# A nanobody against Ribonuclease H: review of interface replacements

The starting design is a 126-residue nanobody that meets its target, Ribonuclease H, through its CDR2 and CDR3 loops.

Target sequence: MSDTEASKQVIIYTDGACSKNPGPGGWAAVLKYGEHIKEVSGGEPHTTNQRMEIMAVIGALRVLKQPCDVVVYSDSAYVINCFQQKWYVNWQRNGWRNSKGETVQNRDLWEELLSVMAPHKVQWKKVKGHAGVAWNERCDELARAAIPR

Starting design: EVQLVESGGGLVQAGGSLRLFCAASGFTVSSNEIAWLRQAPGKRREWVADIFSNGFKDYADSVKDRFTISRDNAKNTVSLQMNSLKPEDTAIYFCARRIRELPFAVDEVDEDDYYWGQGTQVTVSS

The predicted pose of the binder on its target:
Amino acid sequence: MSDTEASKQVIIYTDGACSKNPGPGGWAAVLKYGEHIKEVSGGEPHTTNQRMEIMAVIGALRVLKQPCDVVVYSDSAYVINCFQQKWYVNWQRNGWRNSKGETVQNRDLWEELLSVMAPHKVQWKKVKGHAGVAWNERCDELARAAIPR
Amino acid sequence: EVQLVESGGGLVQAGGSLRLFCAASGFTVSSNEIAWLRQAPGKRREWVADIFSNGFKDYADSVKDRFTISRDNAKNTVSLQMNSLKPEDTAIYFCARRIRELPFAVDEVDEDDYYWGQGTQVTVSS
């Protein structure tokens, strides 16, 4: 039955880049499903590395047309740690405050990411191995190409 | 038996419009990824547009802003509205159902991934 093939995962590699931080930036992702590959990217004239790292995941998840089991590979400790250490859980409880009592930076993008994630099962992994590094390097290439001049 | 039957092709002047229709039987269009693809003389089949089971749509860059895919679930049909037609849009247009719906649109065409209609000719004269 078609449900046994639903165990296939969408593998997503992401990266963000800026020419200045803050300044012009780009984001990119590569989505893989079996042998199918899709590349997506975008740019913003006034942004930060951290914002582009979050946007890369948002942009990737936006192309999914159905609820999926997803594995997101990123070399961004900022993005990975939010989910592995469950920072967002504490932020949702305390009104989006950091340990200094200030509004969490990039709250707008974190809330958007949580929204686009909601239909999916998402696992977060750090990039590793020859193949993972190659796909992450492709994302870096696409992200830098998307930086507006 | 899965069947797709295209209609609405014809000859039209550049700048004109046509609407193609695809009647499906043996499955429901609302539960499947349905695509329009086209084959110009001497070329390989090229992806044009998709509509997914949840109603999301996607288009090839060359037709974005000019073509609109839609479906009528009650009639079990999919249509392609083609506006601002150009001579390079001349092709046989196929309605196709992807055998297994993908989680995102792909533009690489593997003919074995689809159930195909017979095609309908669209000719755009200058």
């Amino acid at each position: 039955m078609s449900d046994t093939e639903a165990s296939k995962q969408v593998i997503i590699y992401t990266d963000g880049a800026c020419s200045k931080n803050p300044g012009p930036g780009g984001w990119a992702a590569v989505l893989k499903y079996g042998e199918h590959i899709k590349e997506v990217s975008g740019g913003e004239p006034h942004t930060t590395n951290q914002r582009m790292e979050i946007m890369a995941v948002i942009g990737a998840l936006r192309v999914l047309k159905q609820p999926c089991d997803v594995v997101v590979y990123s070399d961004s400790a900022y993005v990975i740690n939010c989910f592995q250490q469950k920072w967002y859980v504490n932020w949702q409880r305390n009104g989006w405050r950091n340990s200094k009592g200030e509004t969490v930076q990039n709250r707008d993008l974190w809330e958007e990411l949580l929204s686009v994630m909601a239909p999916h099962k998402v696992q977060w992994k750090k990039v590793k191995g020859h193949a993972g590094v190659a796909w992450n390097e492709r994302c870096d290439e696409l992200a830098r190409a998307a930086i507006p001049r | 038996e899965v069947q797709l039957v295209e209609s609405g092709g014809g000859l039209v002047q550049a700048g004109g419009s046509l609407r193609l229709f695809c009647a499906a039987s043996g499955f429901t269009v609302s539960s499947n990824e349905i695509a329009w693809l086209r084959q110009a003389p001497g070329k390989r089949r090229e992806w044009v547009a998709d509509i997914f089971s949840n109603g999301f749509k996607d288009y090839a860059d060359s037709v974005k802003d000019r073509f609109t895919i839609s479906r009528d679930n009650a009639k079990n049909t999919v249509s392609l509205q083609m506006n601002s037609l150009k001579p390079e849009d001349t092709a046989i247009y196929f309605c196709a159902r992807r055998i297994r719906e993908l989680p995102f649109a792909v533009d690489e065409v593997d003919e074995d991934d689809y159930y195909w209609g017979q095609g309908t000719q669209v000719t755009v004269s200058s």

Residues are numbered sequentially along each chain, without an antibody numbering scheme. All structures and binding effects described here come from computation, and none has been measured in a laboratory.

The binder's CDR3 lies across a set of target strands. Its F104 rests against target L31, Y33, H36 and K38 and reaches V63 in a helix. Binder P103 sits against target V10 and Y33 and shares a backbone hydrogen bond with target K65. On either side, binder L102 touches target Y33 and H36, the backbone of A105 hydrogen-bonds to target K38, and V106 leans on target H36. CDR2 gathers around the target's loop residue K65: F52 and F56 lie against it, while N54 hydrogen-bonds to its backbone.

Each candidate is made from the best design so far, called the parent, and compared with it.

## 1. F52Q and P103V

Together, F52Q and P103V are predicted to be very harmful. In the parent, F52 lies against target K65 and P103 against target V10 and Y33, but the candidate has no reliable pose from which to read new contacts. Losing either the aromatic face or the proline's backbone constraint could be responsible. The starting design remains the parent.

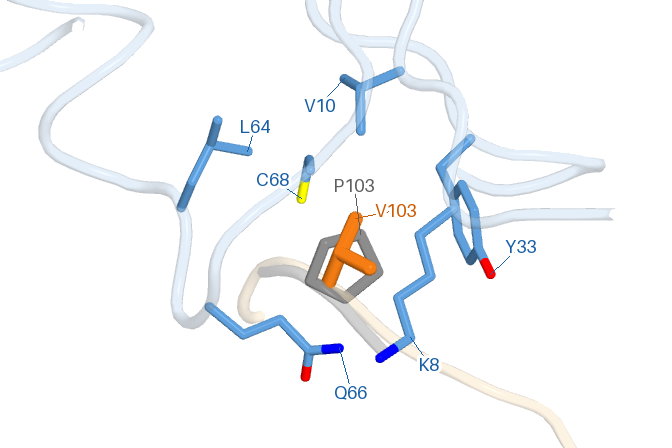
P103V is shown with the old side chain in gray, the new one in orange and target residues, including V10, Y33 and C68, in blue. Throughout, dashed lines are the polar contacts of just the one model drawn; the text follows the consensus of the predictions, so the two can differ.

## 2. P103W

On its own, P103W is predicted to be severely harmful, and it is dropped. The parent's proline combines nonpolar contact with a backbone hydrogen bond to target K65, whereas the tryptophan variant cannot be placed on the target with confidence. A plausible inference is that the compact proline ring both fits beside target V10 and Y33 and holds CDR3 in a suitable shape.

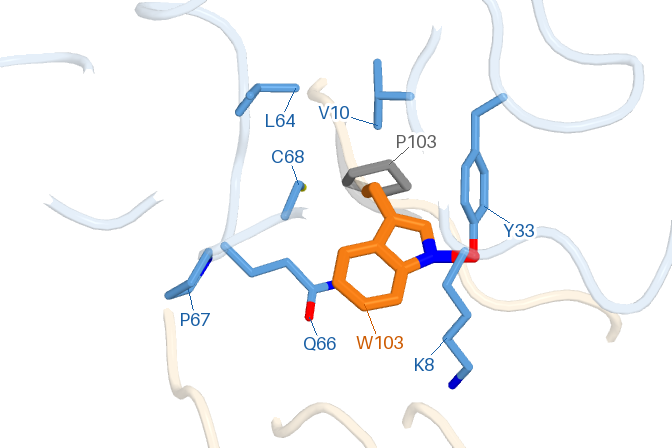
P103W is drawn among target residues including V10, Y33, Q66 and C68.

## 3. K57T

The CDR2 replacement K57T is predicted to be helpful. Binder K57 has no consistent contact with the target, and threonine only grazes target K65, so direct contacts explain little. Removing a positive charge near that lysine may ease repulsion, or the branched threonine may steady the local backbone. K57T is carried forward.

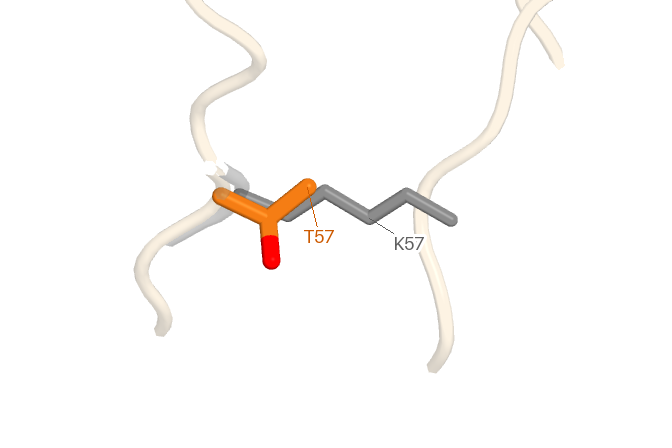
K57T is shown with no target residue near enough to be drawn.

## 4. F104L and D107P

Pairing F104L with D107P is predicted to be harmful. Leucine keeps the phenylalanine's contacts with target L31, K38 and V63 but loses Y33 and H36. The parent's D107 forms a salt bridge with target K38, while proline merely brushes I37 and K38. Binder P103 also trades target V10 for C68. Reduced coverage of the strands and the missing charge pair are both credible causes, and neither replacement is kept.

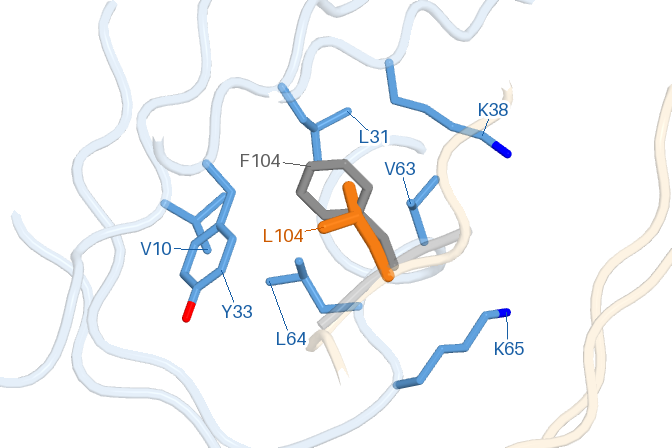
F104L appears with target residues including L31, Y33, K38 and V63.

## 5. F52Y and P103A

The candidate carrying F52Y and P103A is predicted to suffer great harm. The parent's F52 touches target K65, and its P103 touches V10, Y33 and Q66; the candidate yields no dependable pose. Alanine is small, so crowding at 103 is an unlikely cause. Loss of the proline ring would fit the earlier results, although the added hydroxyl at 52 may contribute. The parent stands.

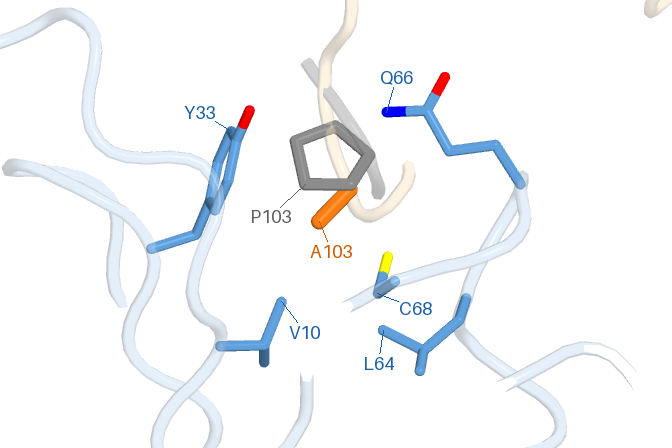
P103A is shown beside target V10, Y33, L64, Q66 and C68.

## 6. L102F and F104T

L102F with F104T is predicted to be very harmful, and the pair is set aside. In the parent, both positions touch target Y33 and H36, and F104 extends to L31, K38 and V63. The candidate's placement is too uncertain to describe. Small, polar threonine probably covers this surface poorly, but a rigid ring at 102 could also disturb the fit.

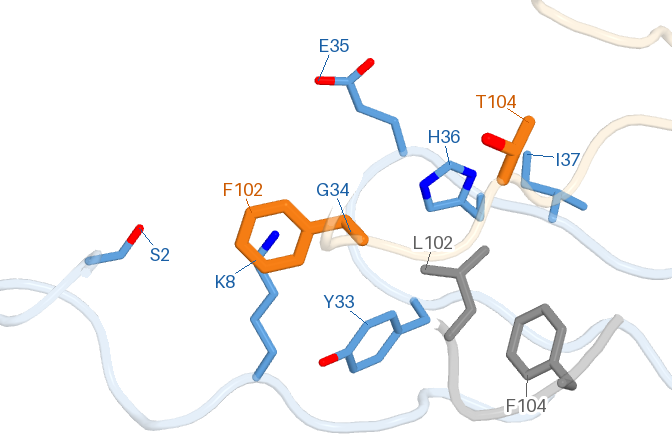
F104T and L102F are laid onto the earlier design's pose, near target Y33, G34, E35, H36 and I37.

## 7. F52Y and L102R

Combining F52Y with L102R is predicted to be strongly harmful. The parent sets F52 against target K65 and L102 against Y33 and H36, but no trustworthy arrangement emerges for the candidate. Arginine brings a long, charged side chain to a contact made by a nonpolar one, which may be costly. F52Y again comes with another replacement, so its share is unknown. The parent is unchanged.

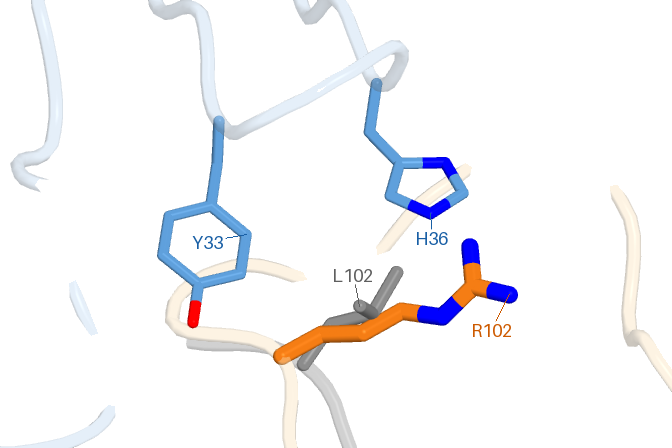
L102R is drawn with target Y33 and H36.

## 8. I34V and R100E

I34V and R100E together are predicted to be harmless, with no clear gain. Position 34 in the binder's CDR1 makes no lasting target contact as either residue. In CDR3, E100 forms a salt bridge with target K8, where arginine had no regular partner. Such a pair may repay little more than the cost of drawing its charges away from water. Neither replacement is carried forward.

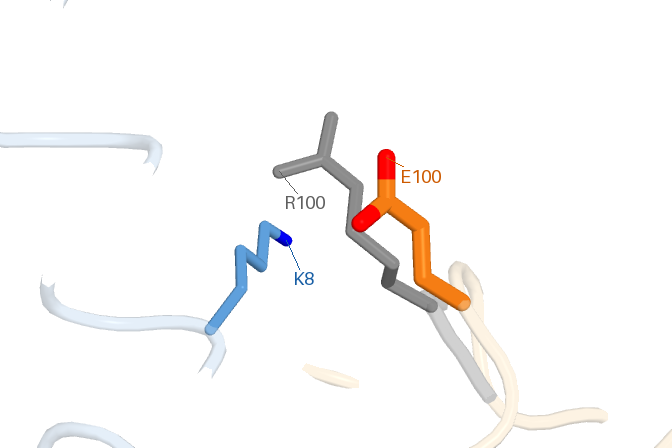
R100E is shown with target K8.

## 9. D110R and D113E

Two CDR3 replacements, D110R and D113E, are jointly predicted to be helpful. Binder D110 has no stable target contact, whereas arginine hydrogen-bonds to the backbone of target E35. At 113, a glancing contact with target H36 becomes a hydrogen bond. Longer side chains seem to bridge gaps that the aspartates cannot, though the benefit cannot be assigned to either alone. Both join K57T in the new parent.

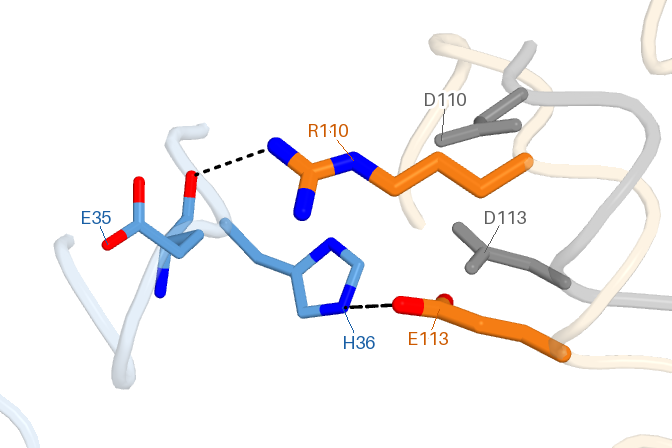
D113E and D110R appear alongside target E35 and H36.

## 10. V106L and E113K

The prediction for V106L with E113K is that they are harmful. Leucine touches target H36 just as valine does. Lysine at 113 gives up the hydrogen bond to H36 for a salt bridge with target E35, and binder P103 loses contact with target V10. The new charge pair may be a poor exchange, or the larger leucine may nudge the loop. The parent is retained.

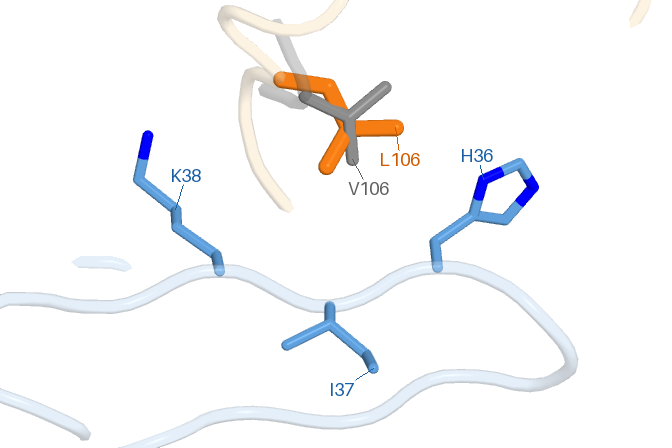
V106L is drawn next to target H36, I37 and K38.

## 11. F104Y

F104Y is predicted to be harmless, leaving the design about level with the parent. There, F104 touches target L31, Y33, K38 and V63. Tyrosine keeps these, adds V10 and L64, and hydrogen-bonds to the target backbone at L31, Y33 and H36, while binder P103 loses target Q66. The site appears to have room for the hydroxyl, but the cost of burying a polar group may cancel the new bonds. The parent keeps F104.

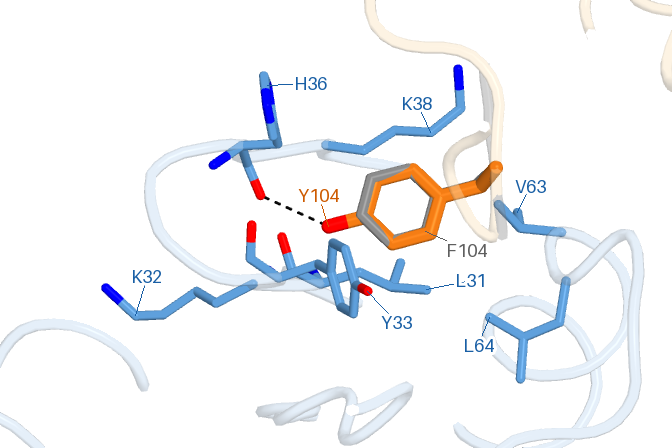
F104Y is shown among target residues including L31, Y33, H36, K38 and V63.

## 12. F52T and F56L

In CDR2, F52T and F56L are predicted to be very harmful as a pair, and both are discarded. The smaller side chains still touch target K65, but in CDR3, P103 loses target Q66 and F104 loses target V63. An aromatic face suits the long hydrocarbon stem of a lysine, and at least one of these rings may help orient the whole binder. This candidate does not show which.

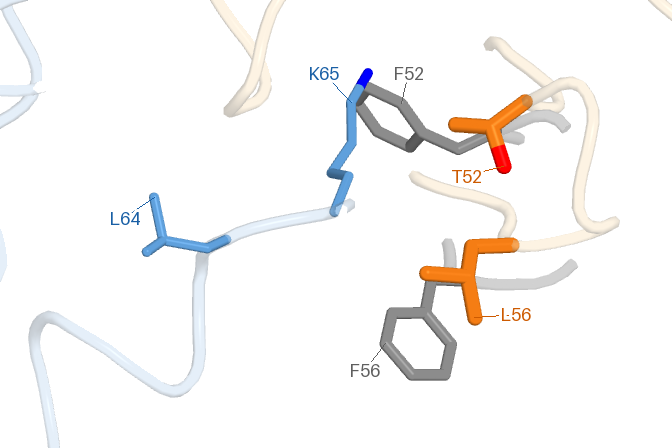
F56L and F52T are drawn with target L64 and K65.

## 13. F56Y and E113D

Making F56Y and E113D together is predicted to be essentially neutral. Tyrosine preserves the contact with target K65, while the shorter aspartate gives up its hydrogen bond and only skims target H36. That bond may therefore be worth little, unless the tyrosine offsets its loss. The parent stays as it is.

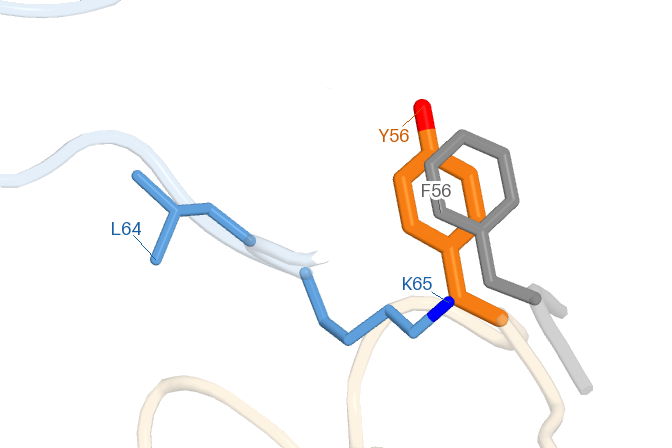
F56Y appears beside target L64 and K65.

## 14. P103R and V106S

P103R plus V106S is predicted to be severely harmful. The parent's P103 meets target V10, Y33 and Q66 and bonds to the K65 backbone, and its V106 meets H36. The candidate settles into no convincing pose. Losing the proline is again a likely cause, though serine also removes nonpolar surface at 106. Neither replacement is kept.

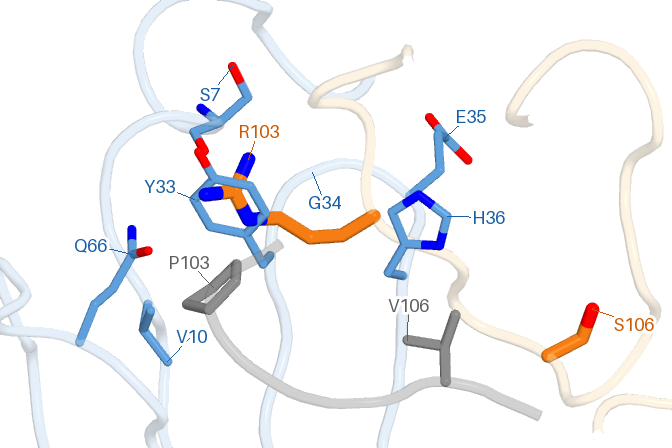
P103R and V106S are laid onto the earlier design's pose, with target residues including V10, Y33, H36 and Q66.

## 15. F56A and F104W

Together, F56A and F104W are predicted to be helpful, and both are kept. Tryptophan retains target L31, Y33, K38 and V63 and adds V10, K32, H36 and I37. Alanine at 56 still touches target K65.

The neighbouring binder residues adjust. E101 now lies against target Q66, the L102 backbone hydrogen-bonds to Q66, P103 exchanges Q66 for C68, and A105 loses its backbone bond to target K38. Broader coverage by the largely nonpolar indole is a likely source of the gain, although neither replacement is tested alone.

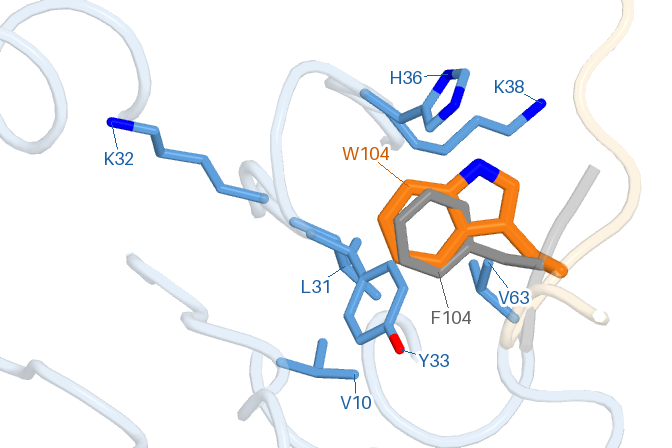
F104W is shown with target V10, L31, K32, Y33, H36, K38 and V63.

## The resulting design

Candidate 15 is the best design overall, carrying F56A, K57T, F104W, D110R and D113E. It is predicted to be far better than the start, and its interface is modelled with confidence. In that model, binder D58 forms a salt bridge with target K65, and R110 forms one with target E35 while resting against H36.

Final sequence: EVQLVESGGGLVQAGGSLRLFCAASGFTVSSNEIAWLRQAPGKRREWVADIFSNGATDYADSVKDRFTISRDNAKNTVSLQMNSLKPEDTAIYFCARRIRELPWAVDEVREDEYYWGQGTQVTVSS

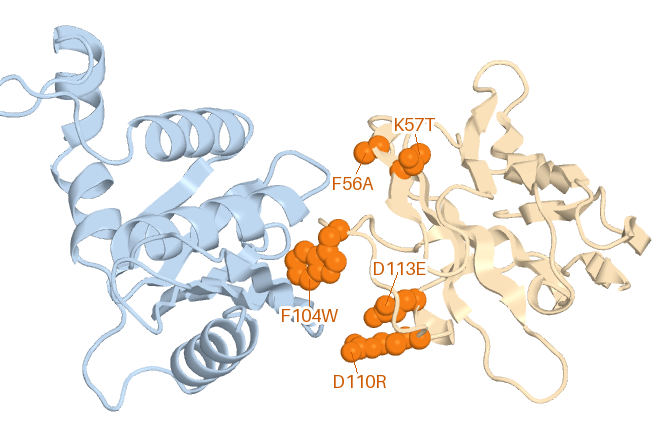
The whole final complex is shown with the target in pale blue, the binder in pale orange and the side chains that differ from the start as orange spheres.

## What this target wants from a binder

The predictions favor a CDR3 with proline at 103 and a large aromatic residue at 104, covering the target surface around V10, L31, Y33, K38 and V63. Every candidate lacking P103 fares far worse, although only P103W isolates that position. At 104, tryptophan belongs to the best design and tyrosine matches phenylalanine, while leucine and threonine appear only in harmful pairs. Nonpolar L102 and V106 flank this core at target H36 and are best retained, on evidence that also comes from paired replacements.

Around target K65, the favored design has a phenylalanine at binder position 52, a hydrogen-bonding N54 and an acidic D58. All candidates that replace F52 do much worse, though each carries a second replacement. Position 56 can do without a ring, at least alongside W104, and threonine is preferred to lysine at 57. Near target E35 and H36, the predictions favor the long, charged R110 and E113 together over two aspartates.

The changes to avoid are replacing P103, shrinking 104 and, less certainly, altering F52 or putting a charge at 102. Extra polar contacts alone are a poor guide, since candidates with a new salt bridge to target K8 or new hydrogen bonds from position 104 show no predicted gain.